Mutating a minibinder against bacterial ribonuclease P protein

A phenylalanine, with its broad aromatic face, sits in a proline-rich stretch near the N-terminus of our target, the protein component of bacterial ribonuclease P. The binder is a helical protein of 67 residues.

Target: MNPPSGVPSLFSFPKQQRLLRRPEFTRTMDNGTKIVTPYLVMIGRRSSGPTSRIGFIVSKKVGGAVTRNRVKRRLRELFRTLPDRPLGMDLVVIARGQAVGADYEALGQSFAMALGKVNQRLEREALRKAASTDS

Starting binder: QESPLERFKKLMEEIYEDAIKKKLKKREAVEILFKAFREFPKKVKAPSRLTAEARYVVDQYIEALLQ

Structure prediction before any mutation:
Amino acid sequence: MNPPSGVPSLFSFPKQQRLLRRPEFTRTMDNGTKIVTPYLVMIGRRSSGPTSRIGFIVSKKVGGAVTRNRVKRRLRELFRTLPDRPLGMDLVVIARGQAVGADYEALGQSFAMALGKVNQRLEREALRKAASTDS
Amino acid sequence: QESPLERFKKLMEEIYEDAIKKKLKKREAVEILFKAFREFPKKVKAPSRLTAEARYVVDQYIEALLQ
């Protein structure tokens, strides 16, 4: 389901900024750093711009359309209200079944922890690449 | 006078330029950049938003080093 027109959220991104474009989405899914929590899977990689681009996936395995839309709305709100929004990253967030009916604070902590781990792994990857380039 | 972020950007530029001048190994230069970033929130008691902006700055300098 597409977000409503005119909403200034990452769900209504301009084409040149959206992860929903095939190459950007595919690169993140194929090459991104994956972090799994009880509530979600977060996949992230560095992007070429300072604006975070994010996509949310809620599979039909999670529940019916009403349930999936509710979960997606809660995840969008968590991202929208992040006090230290990630900059310069492309993110895909996949809801797991336990996200249905999850306590909002617990879901938010899971989201924030996954984001911190993505950042940490990107740092380690940069160091590994630098060492390889020195060779 | 200068904002903490502006001072941080200047520090990143100095580290980058010094690394190039001294022909530091890229891993060493990246480590110095990350170390400075980890100290930034402590030194200026930065809120999370400012820390995220500083992280983006660091990532841009790392990208430049690895080109």

All structures and binding effects here are inferred by computation, not observed. Mutations are always in the binder, and each mutant is compared with the reference, the best design so far. We begin with a reference that has no reliably predicted position on the target.

1. Problem: What happens when E31R, in helix 2, is combined with R49Y and Y56L, in helix 3? None of the old residues has a known contact. Solution: The mutant is expected to be a weaker binder and is dropped. It too lacks a settled position, so contacts cannot tell us why.

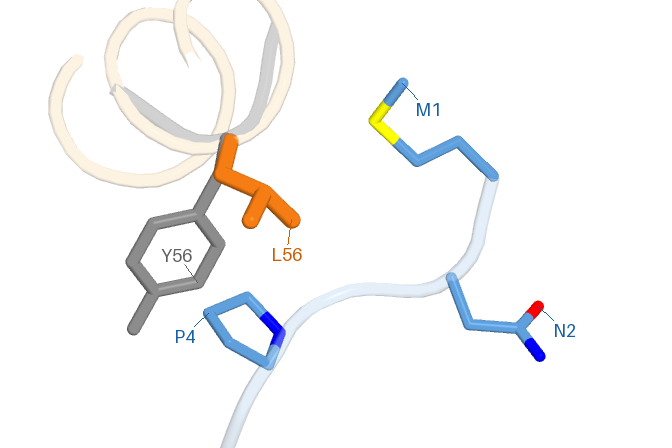
Y56L near target Met1, Asn2 and Pro4, with the old binder overlaid on the new pose, the old side chain gray, the new one orange and target residues blue. In every panel, a dashed line is a polar contact in that particular model; the description keeps to bonds found in a majority of the models.

2. Problem: K26Q removes a charge from helix 2, and F34V removes a ring. Neither old residue has an established partner, so what would you expect? Solution: Computed binding goes down, and we keep the reference. The placement remains uncertain and offers no explanation.

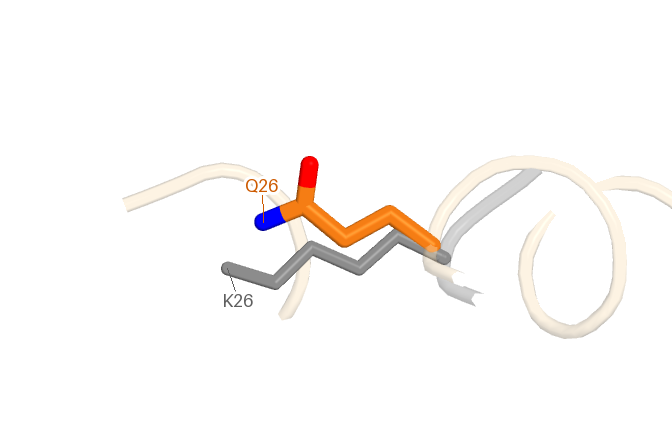
K26Q, with the old binder overlaid on the new pose and no target residue near enough to draw.

3. Problem: Leu66 lies at the end of helix 3, with no defined contacts. What does L66M do? Solution: It is predicted to be tolerated, with essentially no change, and is not adopted. The two side chains are similarly hydrophobic, and neither gives a convincing complex.

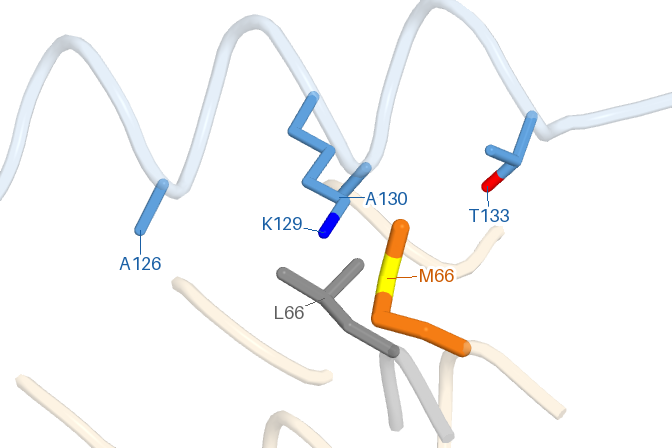
L66M with target Ala126, Lys129, Ala130 and Thr133.

4. Problem: How does the binder fare with Y56Q, which puts an amide in place of a ring that has no assigned partner? Solution: This is predicted to weaken binding, so Tyr56 stays. Both mutants lacking it have done worse, hinting that the ring is useful, though there is no dependable structure to consult.

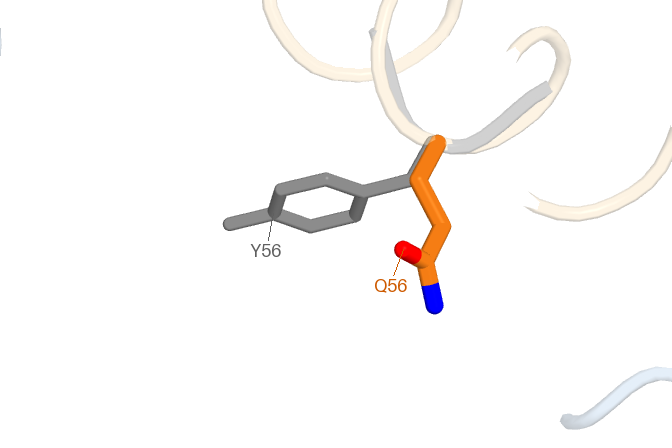
Y56Q, with the old binder overlaid on the new pose and no target residue within drawing range.

5. Problem: R27L in helix 2 and E53M in helix 3 turn two charged residues, neither with known contacts, into hydrophobic ones. What follows? Solution: The mutant is expected to be a much stronger binder and becomes the reference. A credible complex appears. Leu27 rests on target Leu127, Ala130 and Ala131, and its backbone hydrogen-bonds to target Asp134, while Met53 meets target Leu10. These nonpolar patches probably favor partners that can be buried without stripping water from a charge. We cannot divide the credit between the two mutations.

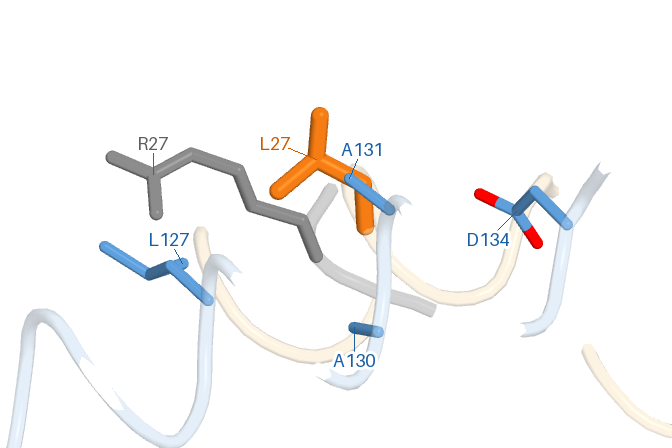
R27L with target Leu127, Ala130, Ala131 and Asp134, the old binder overlaid on the new pose.

6. Problem: Binder Arg49 now lies against target Phe13. What comes of the shorter, neutral side chain of R49Q? Solution: Computed binding goes up sharply, giving us a new reference. Gln49 hydrogen-bonds to the backbone of target Arg85, and the binder shifts. Its Lys26, Ser48 and Met53 gain contacts with target Thr133, Asp84 and Leu87, respectively; its Phe34 leaves target Leu127, and its Thr51 and Ala52 leave target Leu87. The amide seems to seat helix 3 better against this loop.

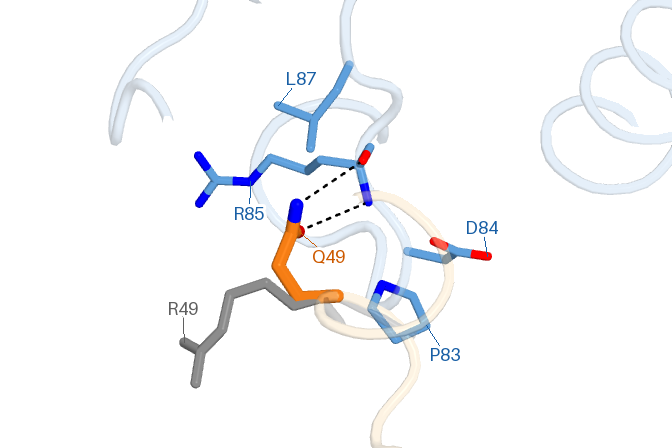
R49Q with target Pro83, Asp84, Arg85 and Leu87, the old binder overlaid on the new pose.

7. Problem: With binder Gln49 bonded to the backbone of target Arg85, what is the effect of the hydrophobic mutation Q49I? Solution: It is predicted to be severely damaging, and Gln49 stays. Ile49 cannot make the side-chain hydrogen bond and lies on target Phe13, as arginine did. Binder Arg55 also loses its bond to the backbone of target Asn119, and binder Tyr56 loses target Gly88. The polar link to the loop apparently counts for more here than contact with the ring.

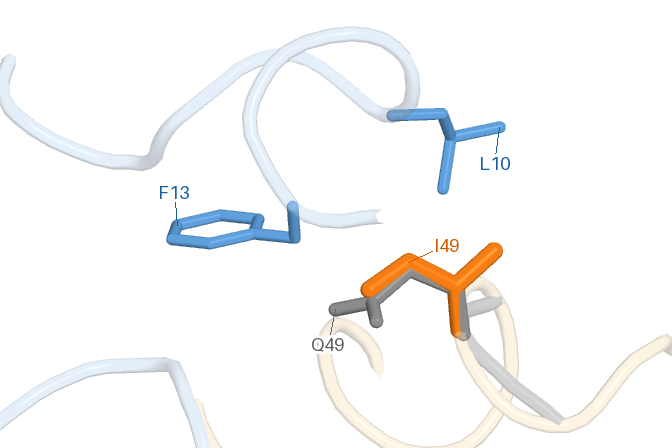
Q49I with target Leu10 and Phe13, the old binder overlaid on the new pose.

8. Problem: Binder Leu66 touches target Ala126, Lys129 and Ala130. What does the larger ring of L66Y bring? Solution: We expect a far weaker binder and keep the leucine. Tyr66 touches target Lys129 and Thr133 and hydrogen-bonds to the backbone of Ala130. Binder Leu5 and Lys9 gain contacts with target Ser9 and the Val7 backbone, while binder Lys26 loses Thr133. Despite the additions, the ring may fit the small alanines less snugly than leucine.

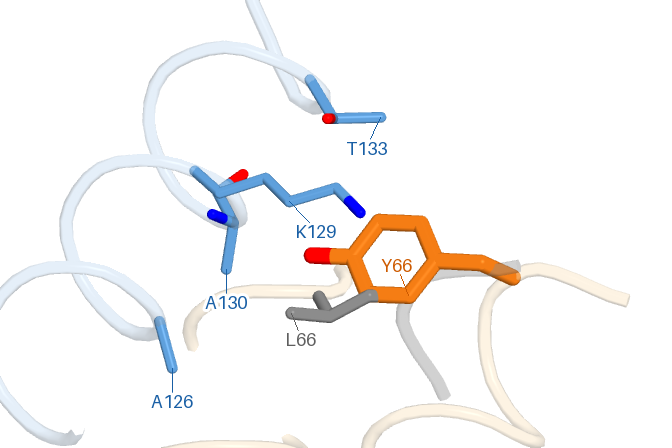
L66Y with target Ala126, Lys129, Ala130 and Thr133.

9. Problem: In helix 3, Ser48 touches target Pro83 and Asp84, Asp59 forms a salt bridge with target Arg46, and Ala64 touches target Pro4. How do S48P, D59N and A64K act together? Solution: They are predicted to strengthen binding, and all three enter the reference. Pro48 keeps serine's partners, Asn59 only grazes Arg46, and Lys64 has no lasting contact. Binder Phe34 regains target Leu127 and binder Ala52 reaches target Asp84, although binder Arg55 loses its backbone hydrogen bond with target Asn119. Proline may stiffen the start of the helix, but no mutation is isolated here.

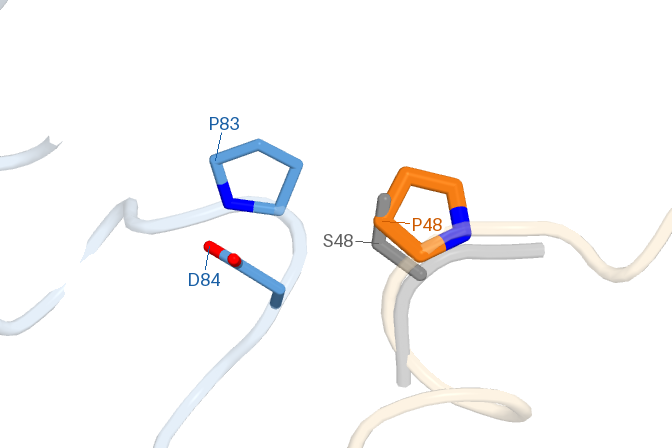
S48P with target Pro83 and Asp84.

10. Problem: Lys25, in a binder loop, touches target Asp134, and binder Ala52 touches target Asp84. What do K25V and A52R do? Solution: Computed binding goes down steeply, and the mutant is discarded. No reliable complex remains. Arginine may be too bulky for alanine's place, even beside an aspartate, or the lysine's charge may be missed.

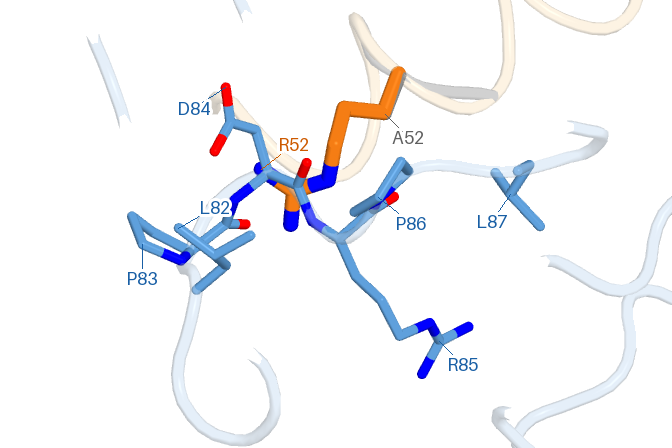
A52R with target residues Leu82 through Leu87, the mutant overlaid on the reference pose.

11. Problem: Binder Tyr56 contacts target Pro8, Phe13, Gly49, Pro50, Leu87 and Gly88. Binder Asn59 brushes target Arg46, and binder Leu66 lies on target Lys129 and Ala130. What results from Y56F, N59I and L66N? Solution: The trio is predicted to be highly damaging and is set aside. The binder's placement becomes uncertain. A polar residue at 66 could be responsible, but the missing tyrosine hydroxyl and the isoleucine are suspects too.

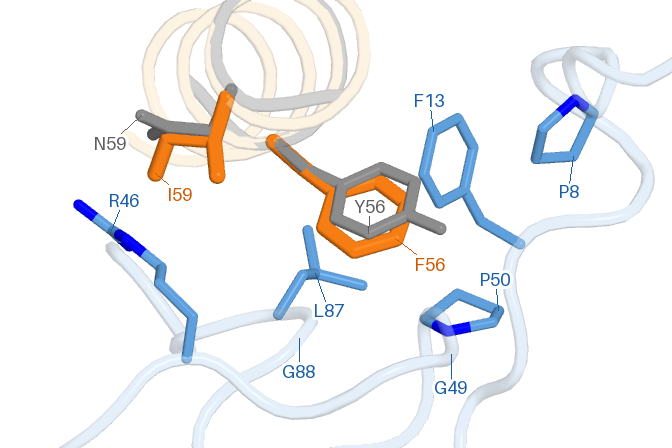
Y56F and N59I with target Pro8, Phe13, Arg46, Gly49, Pro50, Leu87 and Gly88, the mutant overlaid on the reference pose.

12. Problem: Binder Pro48 sits against target Pro83 and Asp84. How does a positive charge there, P48K, affect binding? Solution: It is predicted to weaken binding greatly, so proline remains. Lys48 touches the same pair without forming a salt bridge, and binder Asn59 gains a hydrogen bond to target Arg46. However, the backbone bond between binder Gln49 and target Pro83 breaks, and binder Lys25 and Lys26 lose target Asp134 and Ala130, respectively. A compact residue probably positions the helix end better.

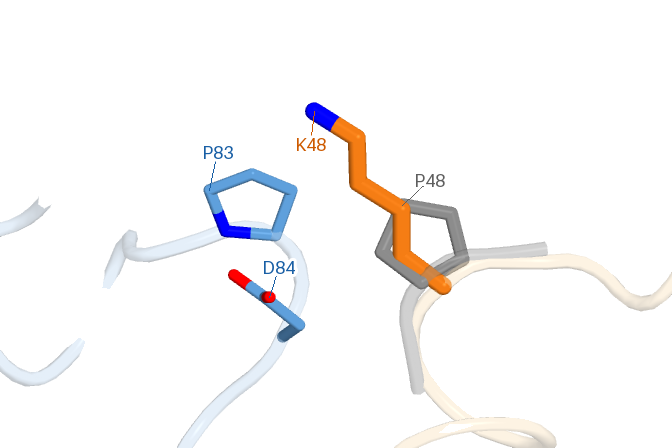
P48K with target Pro83 and Asp84.

13. Problem: Binder Ala52 touches target Asp84, Met53 covers target Leu10 and Leu87, and Tyr56 lies among target Phe13 and its neighbors. What happens when A52L, M53V and Y56A redistribute their bulk? Solution: This mutant is expected to be a much weaker binder, and the reference stands. No trustworthy complex forms. Shrinking two packed side chains may leave gaps, while leucine may crowd the target loop.

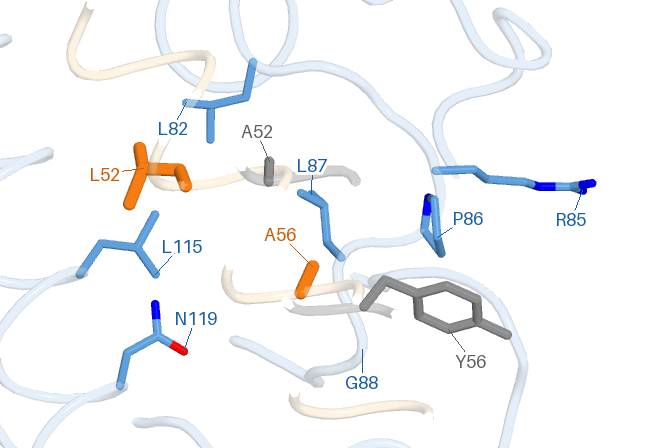
Y56A and A52L with target Leu82, Arg85, Pro86, Leu87, Gly88, Leu115 and Asn119.

14. Problem: K25Y and R55H put rings where binder Lys25 meets target Asp134 and binder Arg55 meets target Asn119. Which way does the prediction move? Solution: Computed binding goes down a long way, and neither mutation is kept. The binder has no settled position. Long, flexible side chains may suit these polar partners better, though either mutation could be the cause.

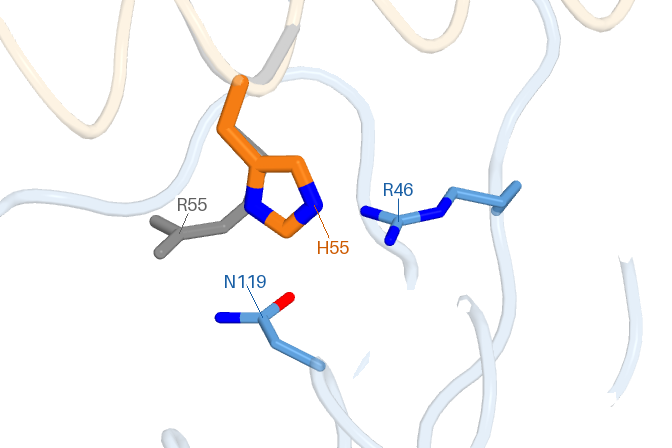
R55H with target Arg46 and Asn119, the mutant overlaid on the reference pose.

15. Problem: Ala19 in helix 1 and Val58 in helix 3 make no persistent contact with the target. What do you predict for A19S with V58M? Solution: The pair is predicted to be very damaging and is rejected. The new residues make no persistent contact either, so the interface does not explain this. The binder's own packing may be disturbed.

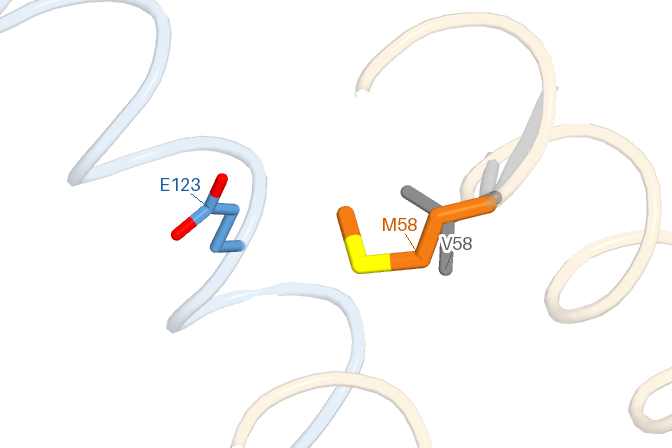
V58M with target Glu123.

16. Problem: Binder Lys9 hydrogen-bonds to the backbone of target Pro8 and touches target Ser9, while binder Leu66 rests on target Lys129 and Ala130. What about K9L with L66M? Solution: A far weaker binder is expected, leaving the reference unchanged. Met66 keeps leucine's partners, but Leu9 has no stable contact. The backbone bond from binder Gln49 to target Pro83 disappears, as does binder Met53's contact with target Leu87. Losing the lysine is a plausible cause, although L66M was neutral only in a design with no settled position.

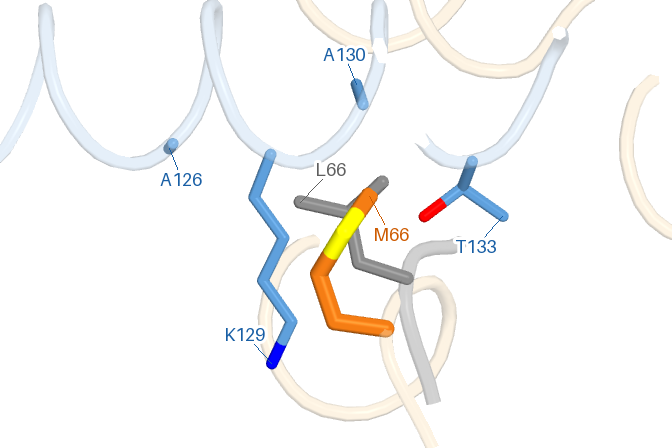
L66M with target Ala126, Lys129, Ala130 and Thr133.

17. Problem: Binder Leu27 covers target Leu127, Ala130 and Ala131, with a backbone bond to Asp134, and binder Phe34 covers target Glu123, Ala126 and Leu127. How do L27E and F34M fare? Solution: They are predicted to weaken binding drastically and are not retained. The complex is no longer well defined. Glutamate probably suits this nonpolar patch poorly, as the original arginine may have, but the lost ring could also contribute.

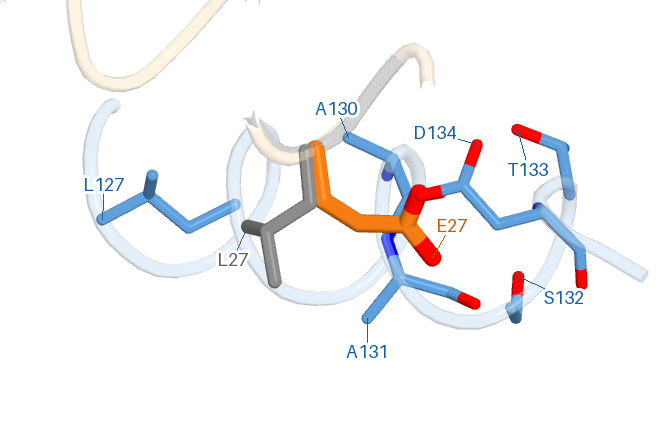
L27E with target Leu127 and residues Ala130 through Asp134, the mutant overlaid on the reference pose.

18. Problem: What does L66S alone do, placing a small polar residue where binder Leu66 meets target Lys129 and Ala130? Solution: Computed binding goes down heavily, and leucine stays. The binder loses its defined placement, suggesting that this position needs enough hydrocarbon to cover the alanine and the lysine's stem.

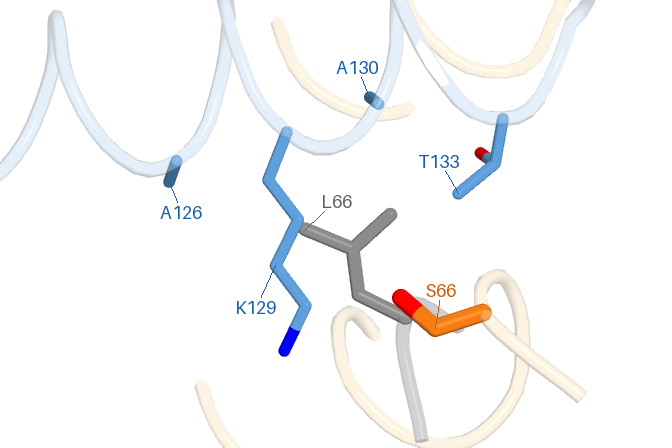
L66S with target Ala126, Lys129, Ala130 and Thr133.

The best design is mutant 9, carrying R27L, S48P, R49Q, E53M, D59N and A64K. It has a confidently modelled interface and is expected to be a much stronger binder than the start.

Final binder: QESPLERFKKLMEEIYEDAIKKKLKKLEAVEILFKAFREFPKKVKAPPQLTAMARYVVNQYIEKLLQ

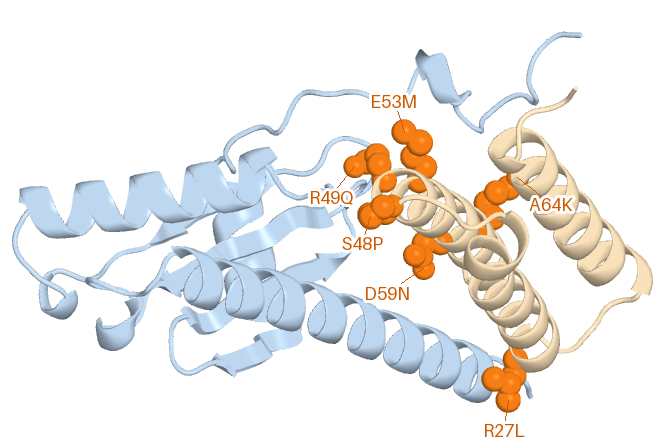
The final complex, with the target pale blue, the binder pale orange and side chains that differ from the start as orange spheres.

What does this target want? Along its C-terminal helix, from Ala126 to Ala131, the predictions favor hydrophobic cover from binder Leu27, Val30, Phe34 and Leu66. Polar partners flank this patch: binder Arg38 forms a salt bridge with target Glu123, and binder Lys25 and Lys26 meet target Asp134.

At the target loop from Pro83 to Gly88, they favor a compact Pro48 and a Gln49 that hydrogen-bonds to the backbone. Nearby, binder Met53 covers target Leu10 and Leu87, Tyr56 lies against target Phe13 and its neighbors, and Lys9 bonds to the backbone of target Pro8. Support for these three rests largely on contacts and combined mutations.

Single mutations argue against lysine at binder position 48, arginine or isoleucine at 49, and serine or tyrosine at 66. Combined ones suggest avoiding charge at 27 and 53 and bulk at 52, and taking care even with residues that do not touch the target.